Q: The target's N-terminal methionine lies at the edge of a site rich in leucines. The protein is a histidine phosphatase family member from Roseovarius, possibly a single domain, and the binder is a nanobody.

Target: MPDYPDIWFLRHGETEWNLEGRIQGRRDSPLTARGRAQALRQGAIIAPIAARIMPGAGPILVSPLGRARETAALALPDLPARFEPRLAEIDTGAWEGRLKADLPAGLCDLEFYGAAPGGEGVEALMARVEALLQDLGRPTIIVSHGLLGQVLRGLVLGLDRALMGTLPNRQGCVMALSGGAEEILTAPEPVAGPTG

Starting nanobody: QVQLVESGGGLVQAGGSLRLSCAASGSISGLLLAGWYRQAPGKQRELVATISGGGSTRYADSVKGRFTISRDNAKNTVYLQMNSLKPEDTAVYYCRHLNTRDENILSYWGQGTQVTVSS

This is the structural model for those sequences.
């Protein structure tokens, strides 16, 4: 079992297409107001971790897709980051931009999106994420996506492919991966006042 | 807190069989995966076999057809039946559990049991 360095994984905040149930893949939509609040909450969680690890950490790796870039800008505003193309979400081919409700029902989202015509597929996603993990030599903060995250987290945990899609895909938290285990780091939600 | 205790290792001649047991004590809920790993001297620990909470099994190519993983939920015990043993199977065998708890995934390891296969 490979001995990966510690990883702190951030899924991008809620986007307009997440809210609409629309398939994004390699295409983007802006973060919602909730998505921006989620990214700021991730920032509050990751700041003390970043301060502790930065002298020995590898570069912060961010997916080049806009929703991940926006999340990183909010969560990690004063820290240098590197765009890593292998962190892009699974390519969903012909399904990009379509409503999930208009497509045949699948068993789980990972395998469903992996079946998209003209898309990348789960095997190719696993291969590029595994290659990225093999290149990591130091503690690393990663900002990326939900389906990629299930694969990355599953590989670090040593899960079979069939189990990866069962991992929780929560936004607004930080997934801390250490020693073959995972801790979900959260912060209290702010108390929302009434809107006028 | 979960504690894992392996038993059943020992010395056996090539072609022989052993059955490893991994008894889990403490509160066991949310089992995602149980498995057996092995480590020969100077080598990295490698996966041997896993069984999911739902009962699905997976095996390393080097042991397919010779080893069988199984689980007894009533006894909180995972077994590895090892048949047609080869000297290359010599290693310390470790039991592992992955459990979910409040969205966290907790990893537990046993202390290991030695398996030695003589030619």
């Amino acid at each position: 079992m490979p001995d990966y360095p510690d990883i702190w994984f951030l899924r991008h905040g809620e986007t307009e297409w997440n809210l609409e149930g629309r398939i994004q893949g390699r295409r983007d939509s802006p973060l919602t107001a909730r998505g921006r609040a989620q990214a700021l909450r991730q920032g509050a969680i990751i700041a003390p971790i970043a301060a502790r690890i930065m002298p020995g950490a590898g570069p912060i790796l961010v997916s080049p897709l806009g929703r991940a870039r926006e999340t990183a800008a909010l969560a990690l505003p004063d820290l240098p980051a590197r765009f890593e193309p292998r962190l892009a979400e699974i390519d969903t081919g012909a399904w990009e931009g379509r409503l999930k409700a208009d497509l045949p029902a699948g068993l789980c989202d990972l395998e469903f999106y992996g079946a998209a015509p003209g898309g990348e597929g789960v095997e190719a996603l696993m291969a590029r994420v595994e290659a990225l993990l093999q290149d990591l030599g130091r503690p690393t903060i990663i900002v990326s996506h939900g389906l990629l995250g299930q694969v990355l987290r599953g590989l670090v945990l040593g899960l079979d492919r069939a189990l990866m899609g069962t991992l929780p895909n929560r936004q607004g938290c930080v997934m801390a991966l250490s020693g073959g285990a995972e801790e979900i780091l959260t912060a209290p939600e702010p108390v929302a006042g009434p809107t006028g | 807190q979960v504690q894992l205790v392996e038993s059943g290792g020992g010395l056996v001649q090539a072609g022989g069989s052993l059955r490893l047991s991994c008894a889990a004590s403490g509160s066991i809920s949310g089992l995602l995966l149980a498995g057996w790993y092995r480590q020969a001297p100077g080598k990295q620990r490698e996966l041997v076999a896993t069984i999911s909470g739902g009962g699905s099994t997976r095996y390393a190519d080097s042991v397919k057809g010779r080893f069988t993983i199984s689980r007894d939920n009533a006894k909180n015990t995972v077994y590895l039946q090892m048949n047609s043993l080869k000297p290359e199977d010599t290693a310390v065998y470790y039991c592992r559990h992955l459990n979910t708890r409040d969205e966290n995934i907790l990893s537990y390891w046993g202390q290991g049991t030695q398996v030695t296969v003589s030619s």

How should I read the answers?

A: Every structure and every effect on binding is computed, not measured. Numbering is sequential along each chain: Met1 and residues from 157 upward are the target's, and all others named are the binder's. Each variant is compared with the baseline, the best design so far.

Q: Consider p.Leu32Ile with p.Leu33Arg, in CDR1. Do they raise, lower or preserve predicted binding?

A: They lower it sharply. Leu32 rests against the target's Leu159, which isoleucine only grazes. Arg33 keeps its predecessor's Leu163 contact and adds Leu159 and a hydrogen bond to the Gly158 backbone, but the binder's Leu98 loses Leu157. Looser hydrophobic packing may be responsible.

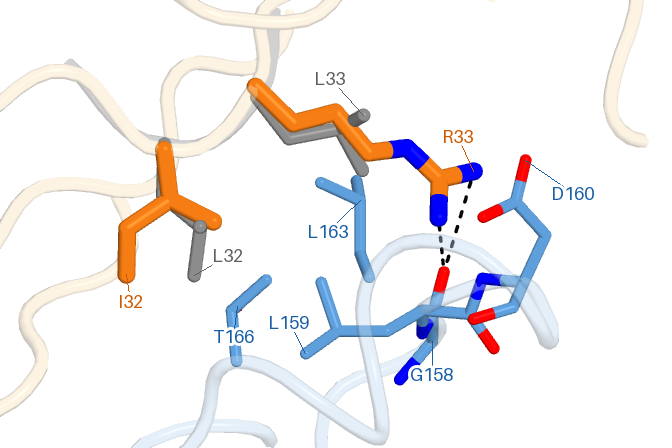
p.Leu32Ile and p.Leu33Arg near target Gly158, Leu159 and Leu163, with old side chains gray, new ones orange and target residues blue. These views use one predicted model apiece and draw its polar contacts as dashes; the discussion ignores those that don't recur across predictions.

Q: Do p.Arg58Lys in CDR2 and p.Leu98Phe in CDR3 leave binding unchanged?

A: No, predicted binding plunges, with no reliable placement of the nanobody. In the baseline, Arg58 forms a salt bridge with Asp160, and Leu98 meets Leu157. Lysine keeps the charge, so the bulky ring is a plausible but unproven culprit.

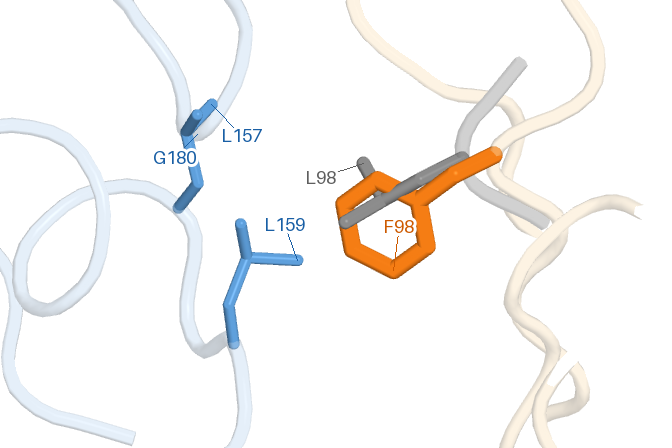
p.Leu98Phe overlaid on the baseline complex, near target Leu157 and Leu159.

Q: True or false: with p.Arg96Ile, p.Glu103Gly and p.Ile105Asp, all in CDR3, predicted binding weakens.

A: True, greatly, and no trustworthy complex emerges. Arg96 contacts Met1 and hydrogen-bonds to the Leu157 and Gly180 backbones. Glu103 pairs with Arg170, while Ile105 lies against Leu157 and bonds backbone to backbone with Glu182. All three side chains lose the chemistry suited to those surroundings.

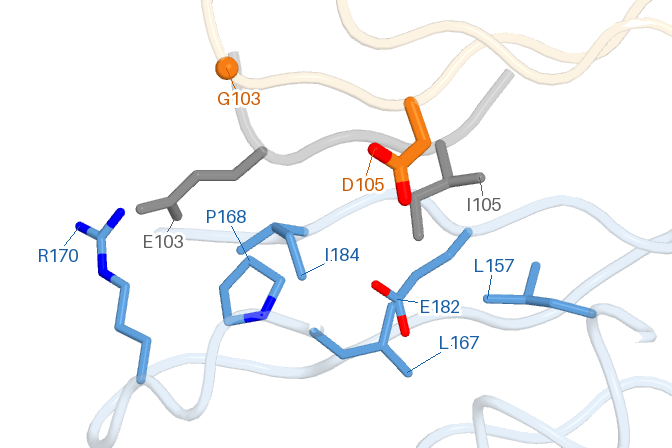
p.Glu103Gly and p.Ile105Asp overlaid on the baseline complex, near target Leu157, Arg170 and Glu182.

Q: Is binding impaired by p.Leu32Tyr with p.Arg58Glu?

A: Yes, severely in the prediction, and the nanobody shifts. Tyr32 keeps Leu159, reaches Leu167 and hydrogen-bonds to Thr166. Glu58, however, replaces the salt bridge with a like charge beside Asp160, which probably repels it.

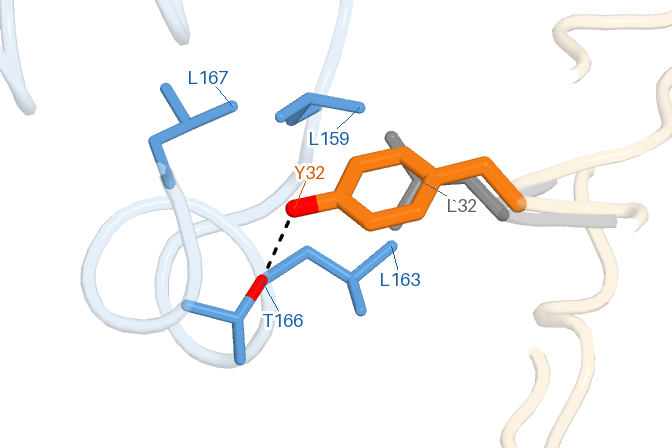
p.Leu32Tyr near target Leu159, Thr166 and Leu167.

Q: State whether p.Arg58Asn, p.Thr100Ile and p.Ser107Asn together are favourable or unfavourable.

A: Favourable by prediction, so this becomes the baseline. In CDR3, Ser107 touches only Ala181, whereas asparagine adds Gly180 and a hydrogen bond to the Gly179 backbone. Neither residue at 100 makes a steady contact, and the binder's Leu32 gains Leu163. Asn58 merely brushes Asp160, so that salt bridge appears dispensable.

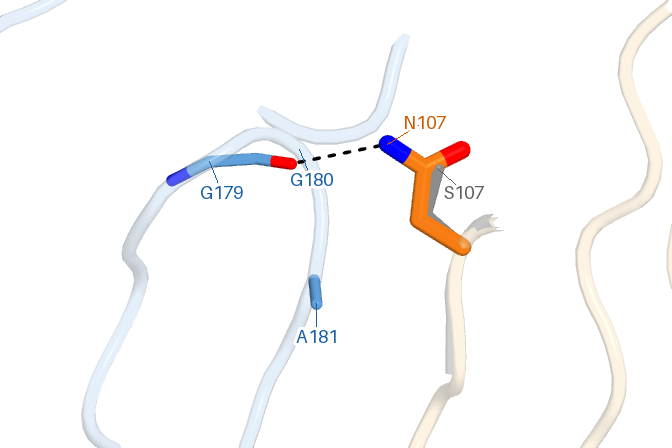
p.Ser107Asn near target Gly179, Gly180 and Ala181.

Q: Consider p.Leu98Tyr with p.Ile105Asn. Does predicted binding rise, fall or hold?

A: It falls steeply, leaving no dependable binding arrangement. Leu98 only skims Leu157, Leu159 and Gly180 in this baseline, yet a ring may not fit there. Polar asparagine also seems a poor substitute for Ile105 against Leu157.

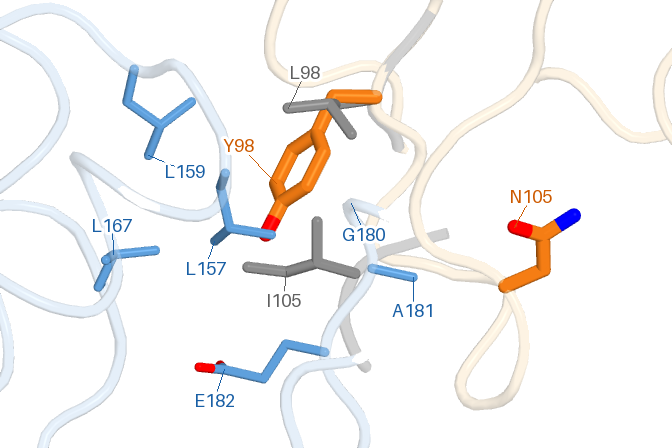
p.Leu98Tyr and p.Ile105Asn overlaid on the baseline complex, near target Leu157, Leu159 and Glu182.

Q: Do p.Leu32Ile and p.Leu98Met leave binding unchanged?

A: No, predicted binding drops a long way. Met98 sits closer to Leu157 and Leu159, and the binder's Ile100 and Glu103 gain Pro168 and Ile184, respectively. But Ile32 loosens on Leu159 and Leu163, and framework Tyr37 loses Met1. Isoleucine branches nearer the backbone and may lack leucine's reach.

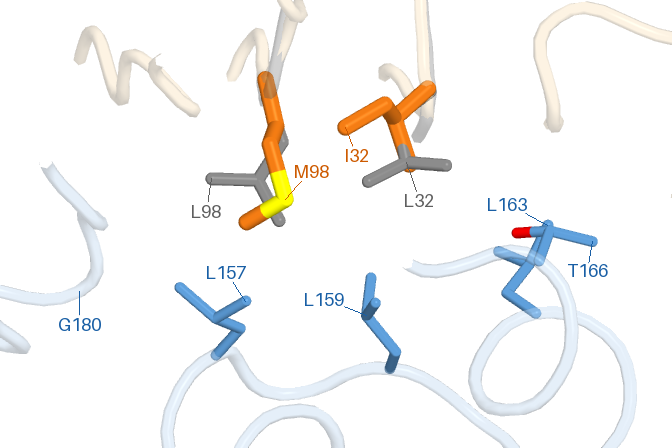
p.Leu32Ile and p.Leu98Met near target Leu157, Leu159 and Leu163.

Q: True or false: with p.Leu33Gln and, in CDR3, p.Asn104Ser, the nanobody binds less well.

A: False; it is predicted to bind better, and both mutations enter the baseline. Gln33 keeps leucine's contacts with Leu159 and Leu163, while its amide can also hydrogen-bond, reaching the Gly158 and Asp160 backbones. Ser104 loses Glu183 but retains the bond to Ile184's backbone. Elsewhere, the binder's Thr50 bonds to Asp160, Leu98 settles against Leu159, and Ile100 meets Pro168.

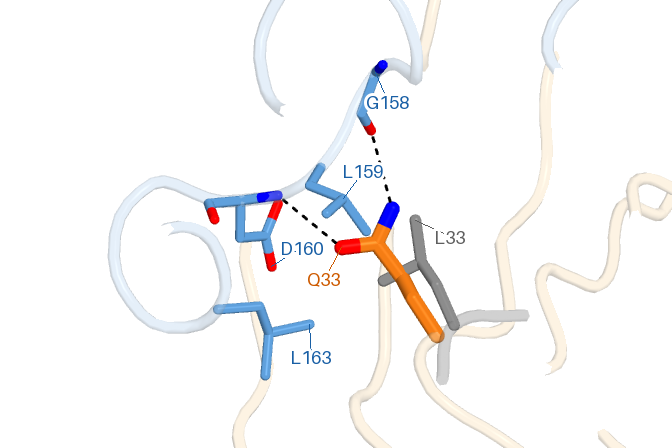
p.Leu33Gln near target Gly158, Leu159, Asp160 and Leu163.

Q: Is binding impaired by p.Gln33Glu, p.Asn58Arg and p.Ser104Asn?

A: No, predicted binding is about the same, and the baseline stays. Glu33 loses the Gly158 bond and brings negative charge near Asp160, which loses its bond to Thr50. Arg58 bonds to the Gly158 backbone and leans on Asp160, and Asn104 regains Glu183. Gains and losses may cancel.

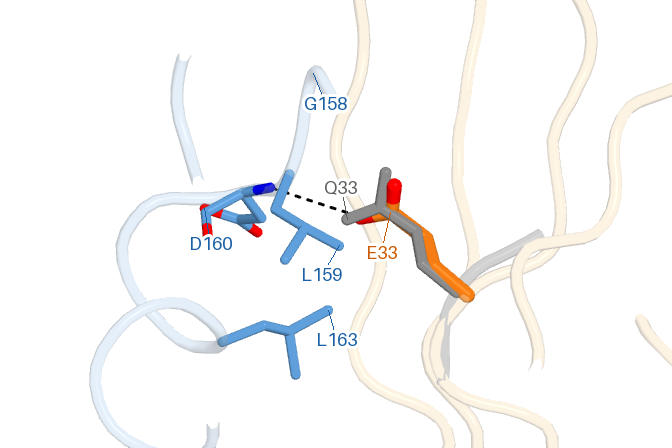
p.Gln33Glu near target Gly158, Asp160 and Leu163.

Q: State whether p.Ile100Met with p.Glu103Tyr is favourable or unfavourable.

A: Unfavourable, as modelled. Both positions still touch Pro168, but Tyr103 gives up Ile184 and the salt bridge to Arg170, and the binder's Ile105 loses Leu167 and its side contact with Glu182. The missing charge pair is a likely contributor.

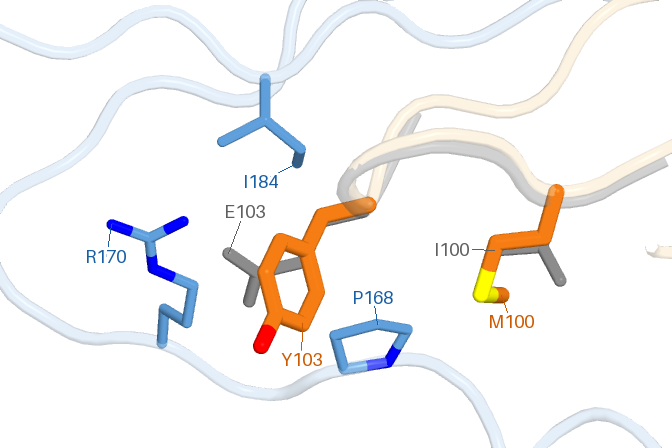
p.Ile100Met and p.Glu103Tyr near target Pro168, Arg170 and Ile184.

Q: Consider p.Leu98Tyr with p.Asp102Ser, in CDR3. What happens to predicted binding?

A: It declines drastically, with no credible complex. Asp102 has only a glancing contact with Ile184, whereas Leu98 rests on Leu159. Every variant with a ring at 98 has fared this way, suggesting limited room, though each carries a second mutation.

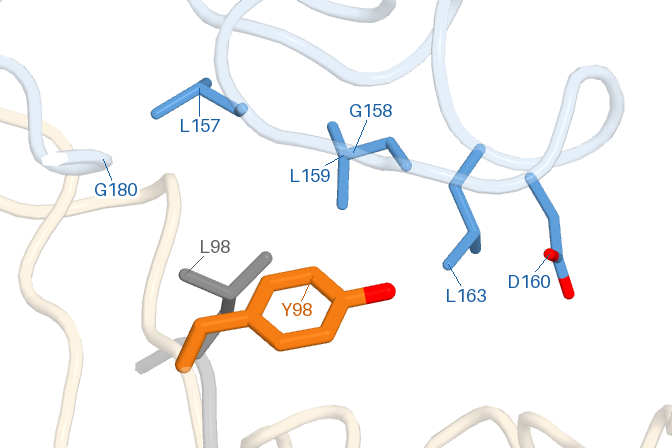
p.Leu98Tyr overlaid on the baseline complex, near target Leu157, Leu159 and Gly180.

Q: Do p.Leu32Phe, p.Asn58Ser and p.Arg96His leave binding unchanged?

A: No, predicted binding is far weaker and the nanobody's position uncertain. Asn58 has little contact to lose. Phenylalanine may crowd Leu159 and Leu163, and histidine is probably too short for Arg96's hydrogen bonds to the target backbone.

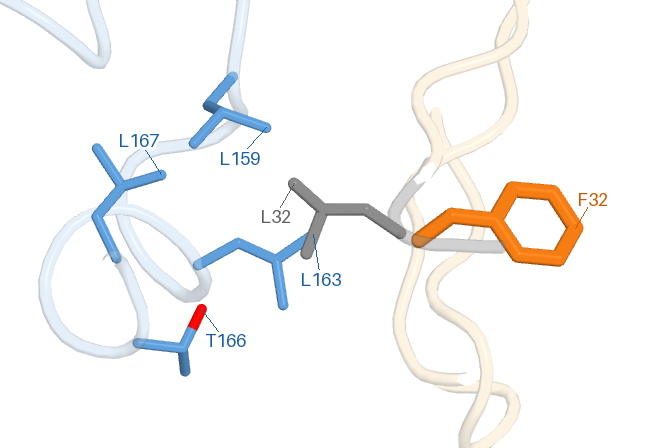
p.Leu32Phe near target Leu159, Leu163 and Leu167.

Q: True or false: p.Leu32Ile, p.Ser52Leu and p.Glu103Leu together weaken predicted binding.

A: True. In CDR2, Leu52 adds Asp160 to serine's Leu163 contact, but Ile32 again hardly reaches Leu159 and Leu163, and Leu103 loses Arg170 and Ile184. The binder's Gln33, Thr50 and Leu98 also shed contacts, so the cost may be shared.

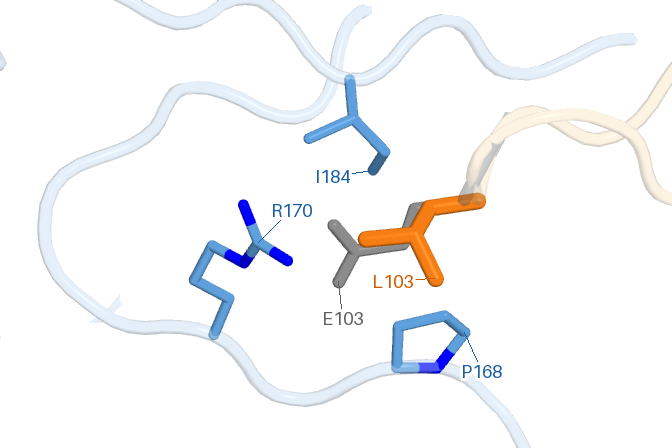
p.Glu103Leu near target Pro168, Arg170 and Ile184.

Q: Is binding impaired by p.Arg96Tyr with p.Asn107Tyr?

A: Yes, heavily by prediction, and no convincing arrangement is found. Arg96 and Asn107 both hydrogen-bond to the target backbone around Gly179 and Gly180. Rigid rings probably cannot reproduce that geometry.

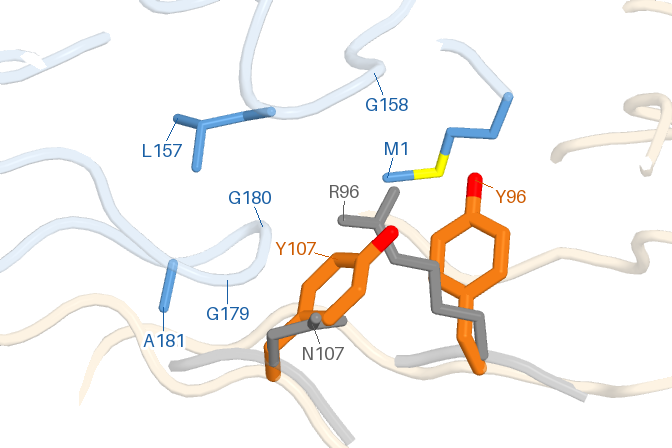
p.Arg96Tyr and p.Asn107Tyr overlaid on the baseline complex, near target Met1, Gly179 and Gly180.

Q: State whether p.Asn99Leu with p.Ser104Asn, both in CDR3, is favourable or unfavourable.

A: Predicted to be favourable, giving a new baseline. Asn104 recovers Glu183 and keeps the Ile184 bond, although Glu103 loses Ile184. Neither residue at 99 steadily touches the target, and an earlier variant restoring Asn104 is neutral, so the contacts leave this gain largely unexplained.

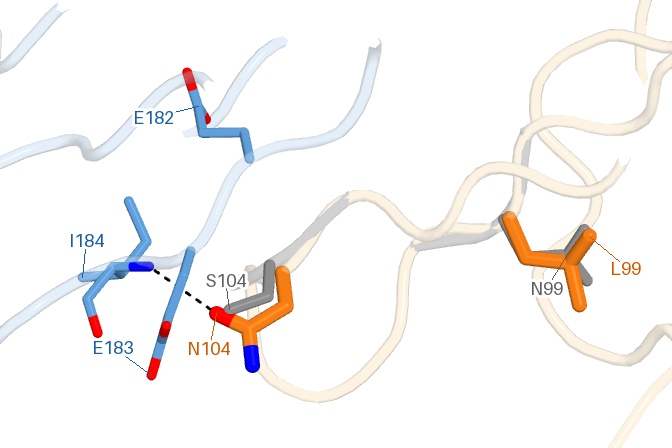
p.Asn99Leu and p.Ser104Asn, with target Glu182, Glu183 and Ile184.

Q: Consider p.Arg96His with p.Leu98Val. Do they raise, lower or preserve predicted binding?

A: They lower it. Val98 still meets Leu159, but His96 loses both of arginine's hydrogen bonds and only skirts Met1 and Leu157. New bonds from the binder's Asn58 to Asp160 and Asn107 to Gly180 apparently cannot compensate, especially as Leu32, Thr50 and Asn107 each lose a contact.

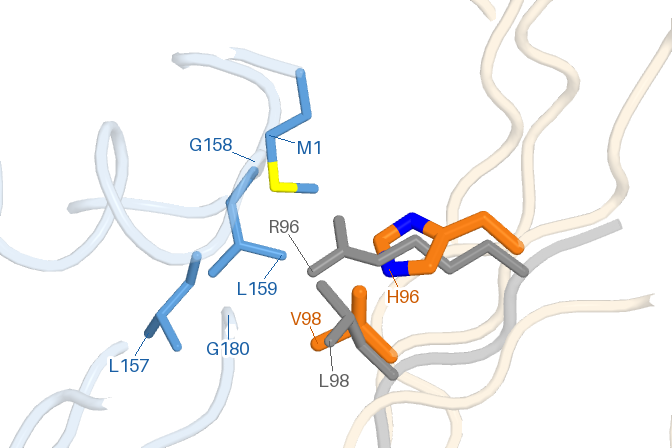
p.Arg96His and p.Leu98Val near target Met1, Leu157, Leu159 and Gly180.

Q: Do p.Arg96Ser and p.Ile105Leu leave binding unchanged?

A: No, predicted binding goes down markedly and the nanobody moves. Leu105 keeps isoleucine's contacts with Leu157, Leu167 and Glu182, whereas little Ser96 holds nothing steadily. The binder's Leu32, Gln33 and Thr50 lose contacts too. Removing arginine is the likelier cause.

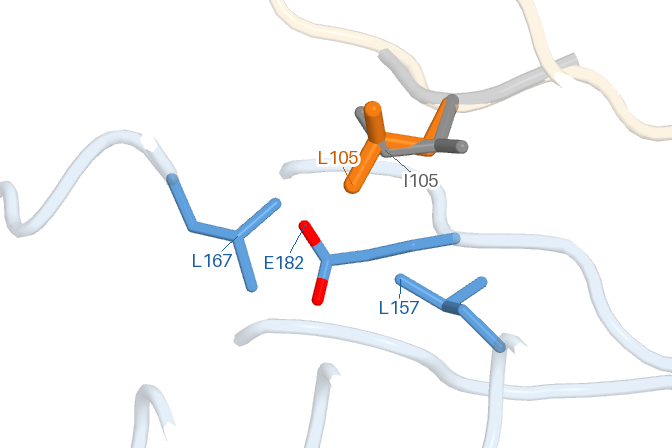
p.Ile105Leu near target Leu157, Leu167 and Glu182.

Q: Which design is best overall?

A: The one carrying p.Leu33Gln, p.Arg58Asn, p.Asn99Leu, p.Thr100Ile and p.Ser107Asn. It is predicted to bind far better than the start, with a confidently modelled interface.

Its sequence: QVQLVESGGGLVQAGGSLRLSCAASGSISGLLQAGWYRQAPGKQRELVATISGGGSTNYADSVKGRFTISRDNAKNTVYLQMNSLKPEDTAVYYCRHLLIRDENILNYWGQGTQVTVSS

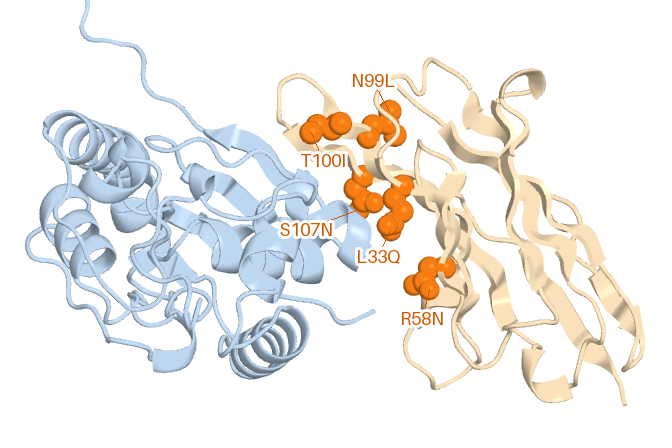
The whole complex, with the target pale blue, the binder pale orange and side chains differing from the start as orange spheres.

Q: What does this target want from a binder?

A: The predictions favor aliphatic side chains on its leucines: Leu32 against Leu159 and Leu163, Leu98 against Leu159, and Ile105 against Leu157 and Leu167. They favor hydrogen-bond donors for its exposed backbone: long Arg96 at Leu157 and Gly180, Gln33 at Gly158 and Asp160, and Asn107 at Gly179. Acidic Glu103 complements Arg170, positions 104 and 105 bond along the target's strand, and framework Tyr37, Arg45 and Trp109 hold Met1.

Since mutations always come in groups, individual preferences are inferences. With that caveat, the predictions argue against replacing Arg96 or Leu32, rings at 98, polar residues at 105, removing the charge at 103, and an acid at 58 facing the target's Asp160.